# Side-chain changes in an antibody Fv against a Thermoprotei lipoate--protein ligase

The starting design is an antibody Fv with no reliably predicted position on its target, a lipoate--protein ligase from Thermoprotei. The target sequence may represent one domain of the protein.

Target: MLRKFVFKAKKGLIRVKVDANGTIHEIQITGDFFIYPEEALPLLEKKLIGTPYEKEEVKRAISSFVRENNVQMPFVTEEDFVRAIMGES

Starting design: VH: QVQLQESGPGLVKPSETLSLTCTVSGFSISSSALHWVRQAPGKGLEWLGVIRPEGITVYNTPFTSRLTISVDTSKNQFSLKLSSVTAADTAVYYCARTNIRGEYHWGQGTLVTVSS VL: EIVLTQSPDFQSVTPKEKVTITCRASQSVGLFFHWYQQKPDQSPKLLIKHIDTLESGIPSRFSGSGSGTDFTLTINSLEAEDAATYYCQQSFQKPPTFGQGTKLEIK

Predicted starting complex, target first:
């Protein structure tokens, strides 16, 4: 089931295209935010494949990824990504 | 149609400052991480430093006292200045960029020779 | 600093053979591991990013594998145009580092 969301973070936009049927089959995250290491975003997308499409599972996956890879995200938060992926305003 | 092109003097005298410019097109310079990498003749690749979209620079440790990377968005250019050069700084210098998607693009490289 | 050690340094190969190149990292680099190809007088060309993802336009005879500290580049059925120097690279920690290179030549 394909969903498209735009989430307005405090300083930027997070755009999500997610195809999920119980679990995430495909996800693309774009927008006007910064993330480091510079190539971390496609790796986060890969981590999310197979994750149950539920807020706590997505939150856990993102938190684990950020901690394990020393990810830095100036101006946006982990919660901003969770809300963007789940389609919360 | 992302393009990066290095330019600058091919010959620099010892103790002087090596100055290179990378002219870019096909992407927003302000949304990319912009790198300098070099390769001494017959040697491997050596990362010199990066300037990130938020303006923060990170330099490889041996170069922290000699290297400056800067950006001029109005000219679609970013620059390298390496002071106090020696023959050990003779190399092909590459500029490169990574975007938020982790895509890499390299310039063609320019040879800089440090010689009297 | 994370040191990447490639093996072999040099390999002379016959067309159509399978070629493997290994790279060992001094510590885990997660998924932040890449392979480059560099032909004489050319800039490095990204072949494979994030261990196993083929860059656009790269022939399917190239593949990457590995995890943690041990990584492999494989060329299935080598072609003459594959003669080049191959570098591994990590982008997990600053500074990003490259392996010393593996030069492939055609017999």
């Amino acid at each position: 089931m394909l969903r498209k969301f735009v989430f307005k973070a405090k300083k930027g936009l997070i755009r999500v295209k997610v195809d999920a049927n119980g679990t995430i089959h495909e996800i693309q995250i774009t927008g006007d935010f910064f993330i480091y290491p510079e190539e971390a975003l496609p790796l986060l997308e890969k981590k999310l494949i197979g994750t149950p499409y539920e807020k706590e599972e997505v939150k856990r996956a993102i938190s684990s990824f950020v901690r394990e890879n020393n990810v830095q995200m100036p101006f946006v938060t982990e919660e901003d990504f969770v809300r963007a992926i789940m389609g919360e305003s | 149609q992302v393009q990066l092109q290095e330019s600058g003097p091919g010959l620099v005298k010892p103790s002087e400052t090596l100055s290179l410019t990378c002219t870019v097109s096909g992407f927003s310079i302000s949304s990319s991480a912009l790198h300098w990498v070099r390769q001494a003749p017959g040697k491997g690749l050596e990362w010199l430093g990066v300037i990130r979209p938020e303006g923060i620079t990170v330099y490889n440790t041996p170069f922290t006292s000699r290297l400056t990377i800067s950006v001029d968005t109005s000219k679609n250019q970013f620059s390298l200045k390496l002071s106090s050069v020696t023959a050990a700084d003779t190399a092909v210098y590459y500029c490169a960029r990574t975007n938020i998607r982790g895509e890499y693009h390299w310039g063609q490289g320019t040879l800089v020779t440090v010689s009297s | 600093e994370i040191v990447l050690t490639q093996s072999p340094d040099f390999q002379s190969v016959t067309p159509k053979e399978k070629v493997t190149i290994t790279c060992r990292a001094s510590q885990s680099v997660g998924l932040f591991f890449h392979w480059y190809q560099q032909k004489p007088d050319q800039s490095p060309k990204l072949l494979i990013k994030h261990i196993d993802t083929l860059e656009s336009g790269i022939p399917s005879r190239f593949s990457g594998s590995g995890s943690g500290t041990d990584f492999t580049l494989t060329i299935n059925s080598l072609e003459a145009e594959d003669a080049a120097t191959y570098y591994c690279q990590q982008s997990f920690q600053k500074p990003p580092t490259f392996g010393q290179g593996t030069k492939l030549e055609i017999k």

All structures, and all gains, losses and neutral effects, are computational estimates rather than measurements. Binder residues are labelled heavy or light and numbered sequentially along each chain. Each variant is compared with the parent sequence, meaning the best design up to that point.

## 1. Heavy E54->D

Heavy E54->D is expected to leave binding about as it is. The change shortens an acidic side chain in CDR-H2 while keeping its charge. Neither design has a dependable pose from which to read contacts, and the parent sequence is retained.

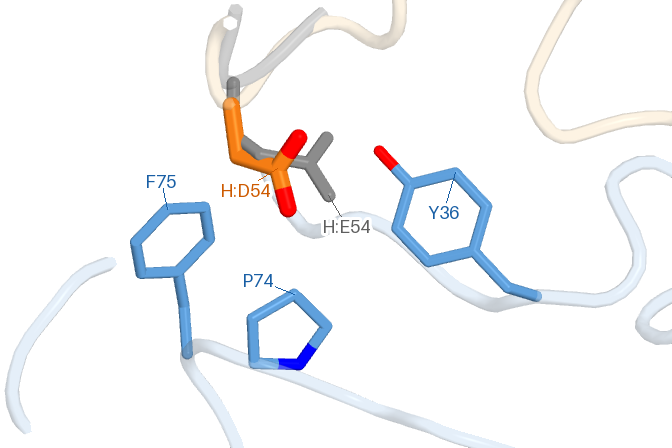
Heavy E54->D, with the old side chain in gray, the new one in orange, and target Y36, P74 and F75 in blue. Throughout, dashed lines are the polar contacts of just the one model drawn; a bond that most other predictions lack is treated as absent in the text.

## 2. Heavy A33->I

Heavy A33->I is flagged for a predicted loss of affinity. A branched hydrophobic side chain replaces a methyl group in CDR-H1. The extra bulk may be unwelcome, but the pose is too uncertain to show this, and alanine stays.

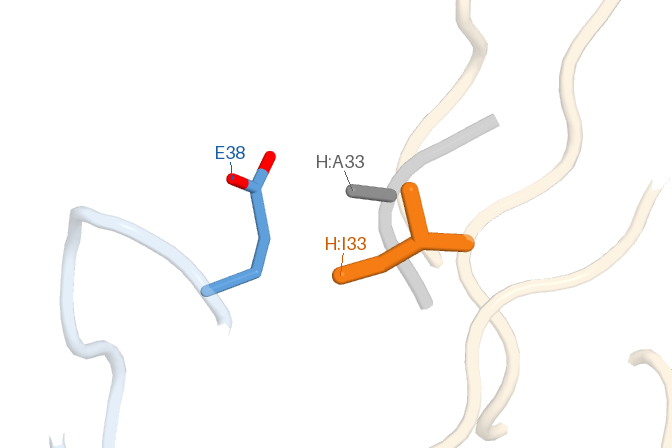
Heavy A33->I with target E38.

## 3. Heavy R52->M

The predicted affinity with heavy R52->M roughly equals that of the parent sequence. Methionine keeps a long, flexible side chain in CDR-H2 but removes the positive charge. The Fv still has no settled placement, and the change is not adopted.

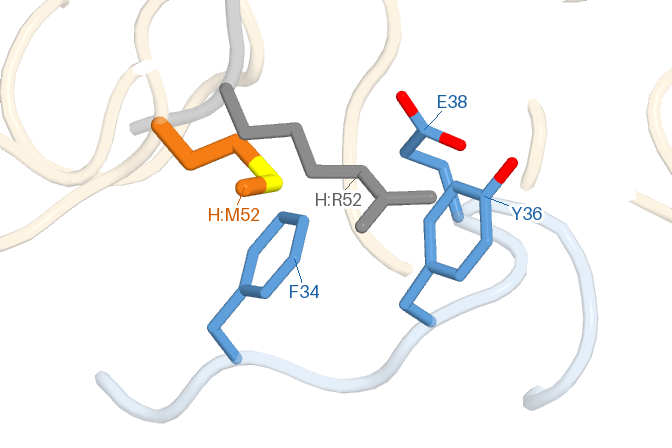
Heavy R52->M with target F34, Y36 and E38.

## 4. Heavy A33->Q + heavy G102->W

Heavy A33->Q + heavy G102->W is expected to weaken binding. Both changes enlarge very small residues, in CDR-H1 and CDR-H3 respectively. No interface is defined well enough to explain the loss, and both are discarded.

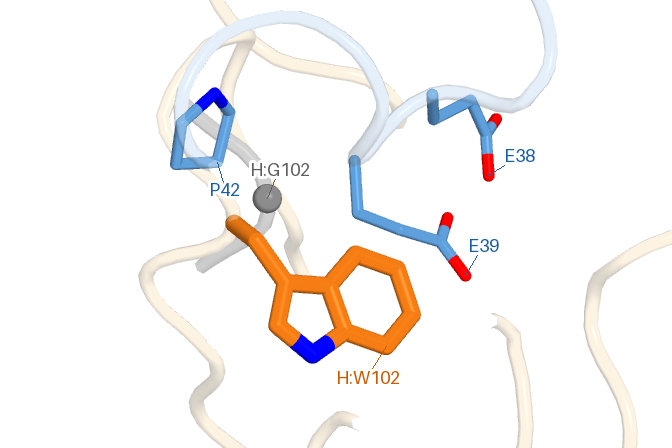
Heavy G102->W with target E38, E39 and P42.

## 5. Heavy I100->F + light S91->A

Heavy I100->F + light S91->A registers as about neutral for predicted affinity. CDR-H3 gains an aromatic ring and CDR-L3 loses a hydroxyl. The pose remains unresolved, and the parent sequence stands.

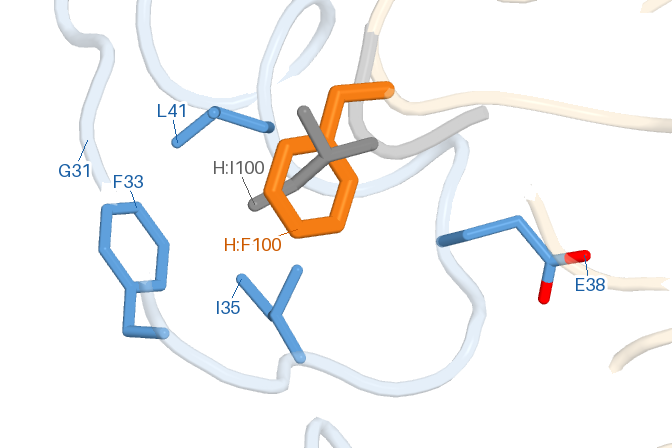
Heavy I100->F with target G31, F33, I35, E38 and L41.

## 6. Heavy R52->Y + heavy T98->E

The computed affinity with heavy R52->Y + heavy T98->E trails that of the parent sequence. The pair removes a positive charge from CDR-H2 and adds a negative one to CDR-H3. That could be unfavorable near acidic target residues, although no reliable contacts support the inference. Neither change is kept.

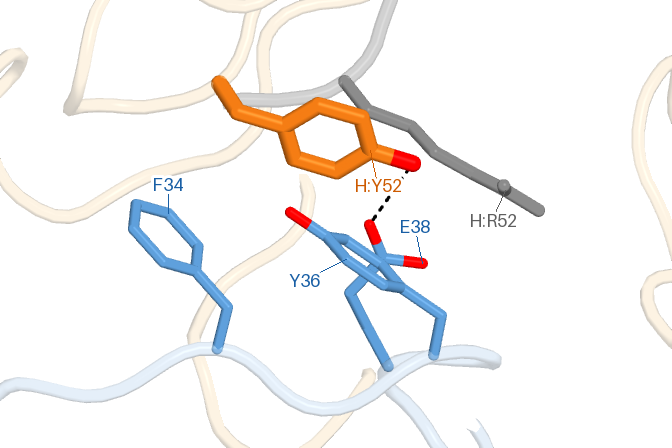
Heavy R52->Y with target F34, Y36 and E38.

## 7. Heavy E54->M + light F92->V

Heavy E54->M + light F92->V is expected to reduce binding. CDR-H2 loses a carboxylate, and CDR-L3 trades an aromatic ring for a smaller branched group. The placement is again uncertain, so the cause is unclear, and the pair is dropped.

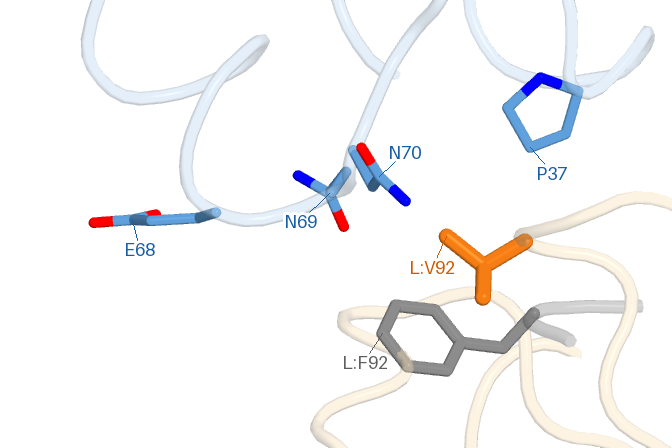
Light F92->V with target P37, E68, N69 and N70.

## 8. Heavy H35->F + heavy T98->V

Heavy H35->F + heavy T98->V is flagged for a large predicted gain in affinity. The Fv now takes up a well-defined pose. Heavy V98 in CDR-H3, which has a methyl group where threonine has a hydroxyl, rests against target E38. Heavy F35 in CDR-H1 makes no consistent contact with the target.

Both replacements are more hydrophobic and may help organize the bases of the heavy-chain loops, but their contributions cannot be separated. Both enter the parent sequence.

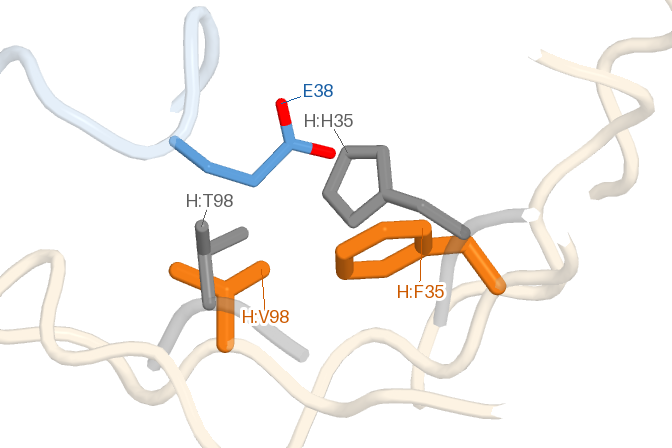
Heavy H35->F + heavy T98->V with target E38.

## 9. Heavy G102->A

The predicted affinity conferred by heavy G102->A exceeds that of the parent sequence. Glycine at this CDR-H3 position only grazes target E38 and E39, whereas alanine sits against target E39 and P42. The added methyl group plausibly fills a small gap, and it may also restrict the loop's flexibility. The change is carried forward.

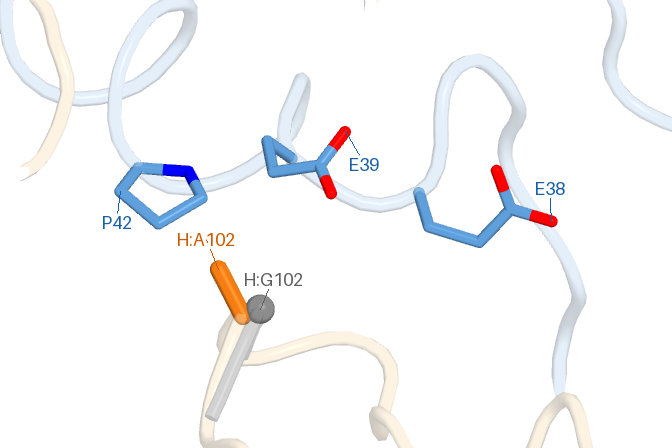
Heavy G102->A with target E38, E39 and P42.

## 10. Light F32->Y

Light F32->Y is expected to weaken binding. In CDR-L1, phenylalanine lies across target P37, E39, A40, L43 and N69. Tyrosine keeps those contacts and adds a hydrogen bond to target N69. Elsewhere, heavy I100 gains contact with target T30, while heavy A33 loses contact with target E38.

The new hydrogen bond may not repay the cost of partly burying a hydroxyl or shifting the interface. Phenylalanine is retained.

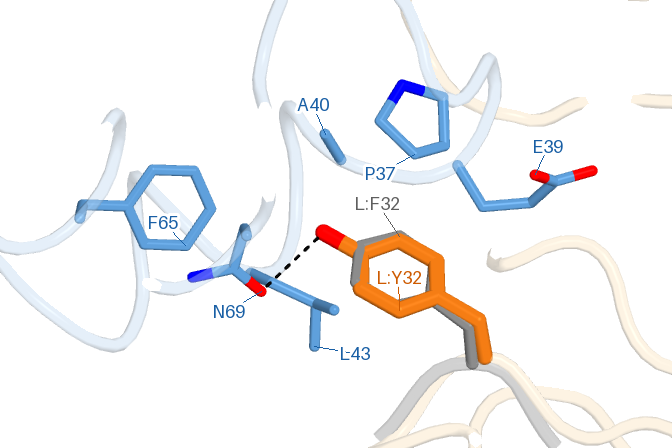
Light F32->Y with target P37, E39, A40, L43, F65 and N69.

## 11. Light F92->N

Light F92->N is flagged for a large predicted loss of affinity. The CDR-L3 phenylalanine leans on target N69, but the smaller, polar asparagine holds no lasting contact with the target. The size of the loss suggests that the ring matters more than its modest footprint implies, perhaps by also supporting neighboring binder residues. The parent sequence is unchanged.

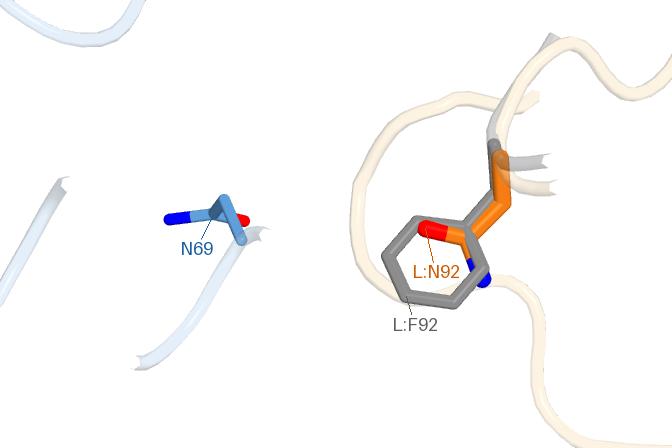
Light F92->N with target N69.

## 12. Light F32->L

The modelled affinity with light F32->L falls below that of the parent sequence. Leucine still meets target P37, E39 and N69 but no longer reaches A40 or L43. Light D52 gains a salt bridge with target K46, and light F92 gains packing and a backbone hydrogen bond with target N70.

These additions apparently do not make up for the broad, flat phenyl ring, and the change is not kept.

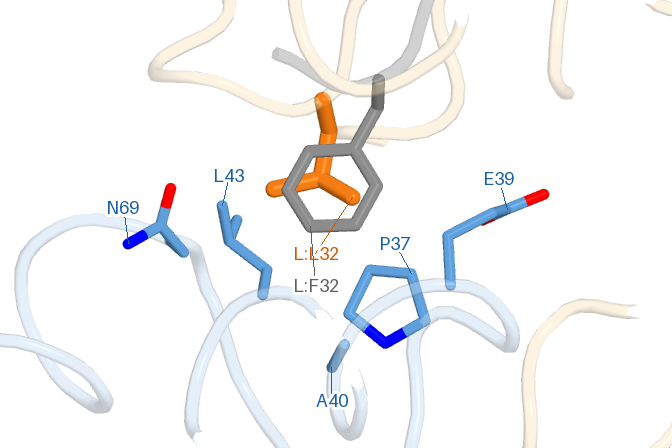
Light F32->L with target P37, E39, A40, L43 and N69.

## 13. Heavy A33->F + heavy Y104->Q

Heavy A33->F + heavy Y104->Q is expected to weaken binding greatly. In the parent sequence, heavy A33 in CDR-H1 touches target E38, while heavy Y104 in CDR-H3 lies against target E39 and hydrogen-bonds to it. The variant no longer has a reliable pose.

Crowding near target E38, loss of the bond to E39, or both could be responsible. Every variant that enlarges heavy A33 fares worse, consistent with limited room there. Both changes are discarded.

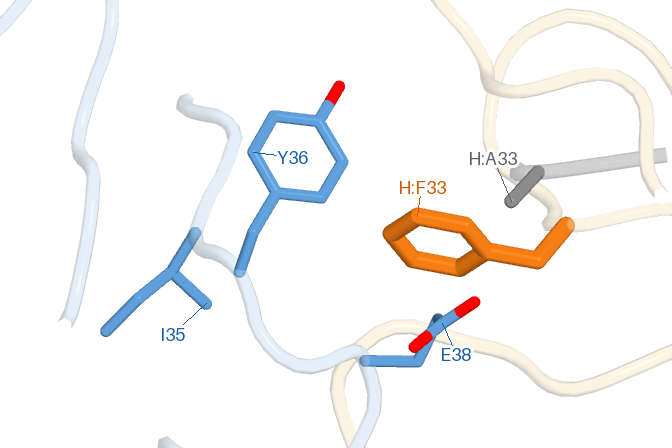
Heavy A33->F with target I35, Y36 and E38.

## 14. Heavy I100->K

Heavy I100->K is flagged for a predicted gain in affinity. Isoleucine in CDR-H3 makes nonpolar contacts with target F33, I35 and L41. Lysine gives up target I35, keeps F33 and L41, and hydrogen-bonds to the backbone of target G31 and F33. Its hydrocarbon stem can pack while its terminal amino group reaches backbone carbonyls.

That combination appears to outweigh the losses, which also include the contacts of heavy E54 with target F75 and heavy A102 with target P42. Lysine joins the parent sequence.

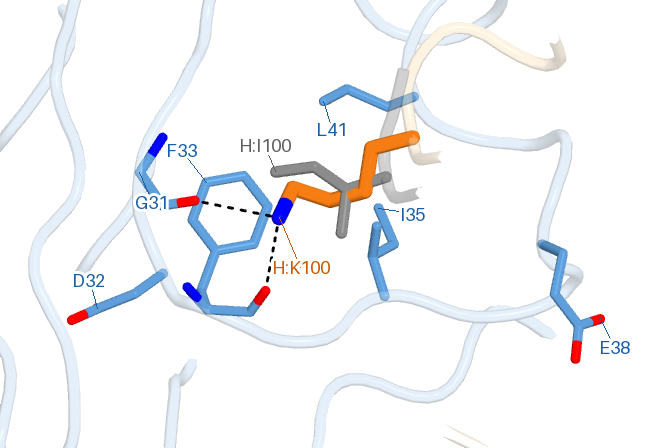
Heavy I100->K with target G31, D32, F33, I35, E38 and L41.

## 15. Light F32->L + light F92->R

The predicted affinity with light F32->L + light F92->R trails that of the parent sequence. Here light L32 reaches all the target residues that phenylalanine does. Light R92 keeps contact with target N69, hydrogen-bonds to the backbone of target R67 and E68, and adds packing and a backbone hydrogen bond with target N70. Light L31 gains a backbone hydrogen bond to target N69, and heavy A102 regains target P42.

However, target E38 loses its salt bridge with heavy R52 and its contact with heavy V98, and target E39 loses its packing with light H50. The variant seems to trade central interactions for less valuable peripheral ones, and it is not adopted.

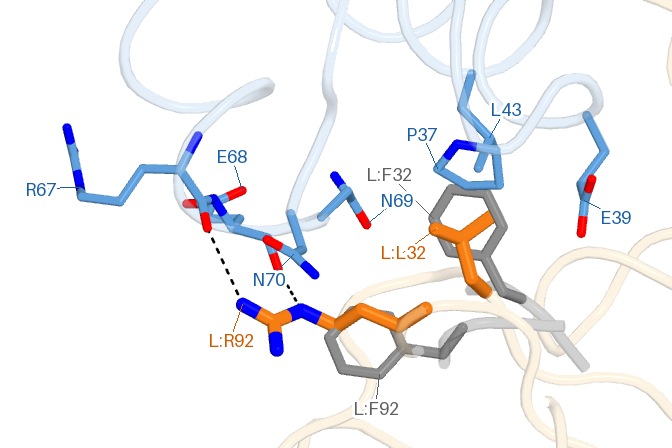
Light F32->L + light F92->R with target P37, E39, L43, R67, E68, N69 and N70.

## 16. Heavy R52->Y

Heavy R52->Y is expected to weaken binding sharply. The CDR-H2 arginine lies against target Y36 and forms a salt bridge with target E38. Tyrosine touches both residues but has no positive charge to offer the glutamate. The missing salt bridge is the likely cause, and arginine stays.

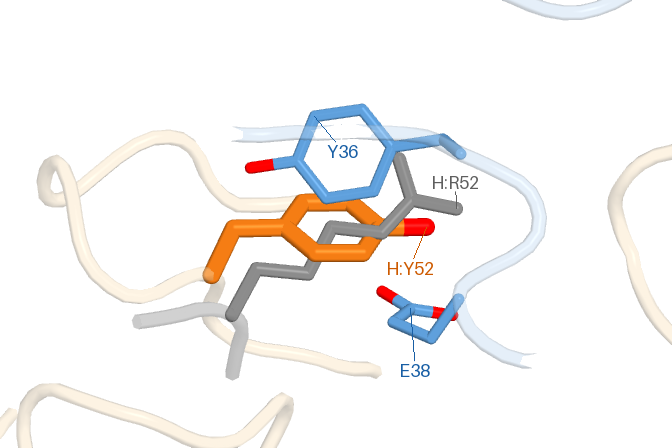
Heavy R52->Y with target Y36 and E38.

## 17. Light T53->E + light F92->R

Light T53->E + light F92->R is flagged for a predicted drop in affinity. In CDR-L2, threonine only brushes target K46, whereas glutamate forms a salt bridge with it. Light R92 hydrogen-bonds to the backbone of target E68 but lacks the phenylalanine's contact with target N69.

The new polar interactions may add little if they compete with water. Every variant that replaces light F92 fares worse, although this pair does not isolate its effect. Neither change is carried forward.

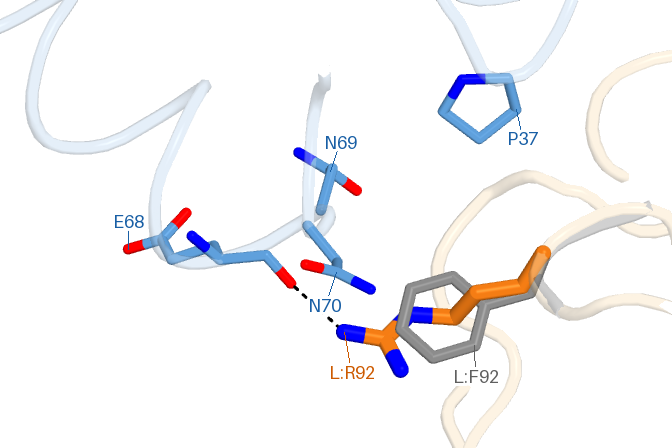
Light F92->R with target P37, E68, N69 and N70.

## 18. Heavy E54->D

The computed affinity with heavy E54->D falls short of that of the parent sequence. Glutamate in CDR-H2 contacts target F34 and Y36 and hydrogen-bonds to Y36. Aspartate keeps the hydrogen bond and the F34 contact but stops packing against Y36, and the salt bridge between heavy R52 and target E38 disappears.

The same change is about neutral in the starting design, which suggests that the extra methylene matters once the interface is established. Glutamate is retained.

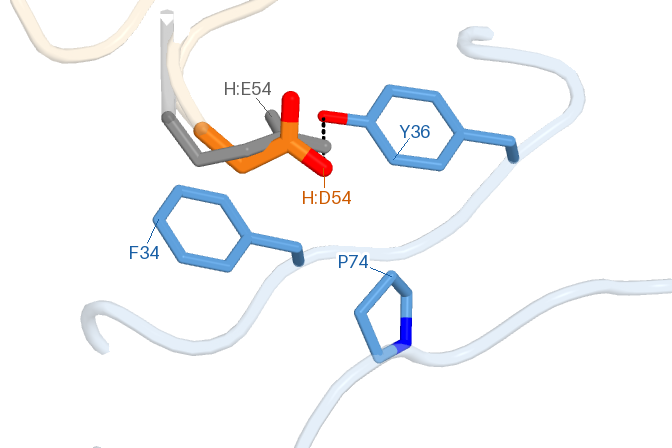
Heavy E54->D with target F34, Y36 and P74.

## The resulting design

The best design overall is variant 14, which carries heavy H35->F + heavy T98->V + heavy I100->K + heavy G102->A and an unaltered light chain. It is predicted to bind far better than the starting design, and its interface is modelled with confidence.

Final design: VH: QVQLQESGPGLVKPSETLSLTCTVSGFSISSSALFWVRQAPGKGLEWLGVIRPEGITVYNTPFTSRLTISVDTSKNQFSLKLSSVTAADTAVYYCARVNKRAEYHWGQGTLVTVSS VL: EIVLTQSPDFQSVTPKEKVTITCRASQSVGLFFHWYQQKPDQSPKLLIKHIDTLESGIPSRFSGSGSGTDFTLTINSLEAEDAATYYCQQSFQKPPTFGQGTKLEIK

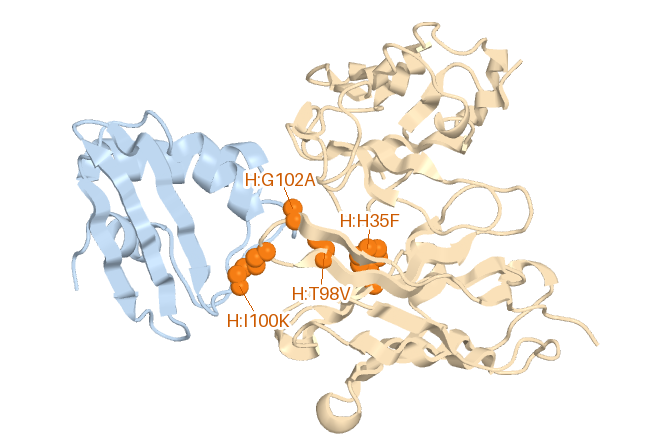
The whole final complex, with the target in pale blue, the binder in pale orange and side chains that differ from the start as orange spheres.

## What the predictions favor against this target

The predictions favor a binder built around the target loop from F33 to E39, especially its glutamates. Target E38 is best served by a positive charge at heavy R52, with compact nonpolar neighbors at heavy A33 and V98. The valine's benefit is seen only together with heavy F35. Target E39 takes hydrogen bonds from heavy Y104, light S91 and, at its backbone, light H50, with the small heavy A102 alongside.

Further along, the favored design uses long, charged side chains that also pack or reach backbone. Heavy K100 bonds to the backbone of target G31 and F33, heavy R101 engages target E45 and the I29 backbone, and heavy E54 spans target F34 and Y36. On the light chain, phenylalanine is preferred at position 32, which covers target P37, E39, A40, L43 and N69, and at position 92 beside target N69.

The predictions disfavor enlarging heavy A33, replacing either of those phenylalanines and, in the established interface, shortening heavy E54 or exchanging heavy R52 for tyrosine. Added polar contacts to target K46 or R67 through N70 bring no net gain in any variant that forms them, so preserving the aromatic packing and the salt bridge to target E38 takes priority.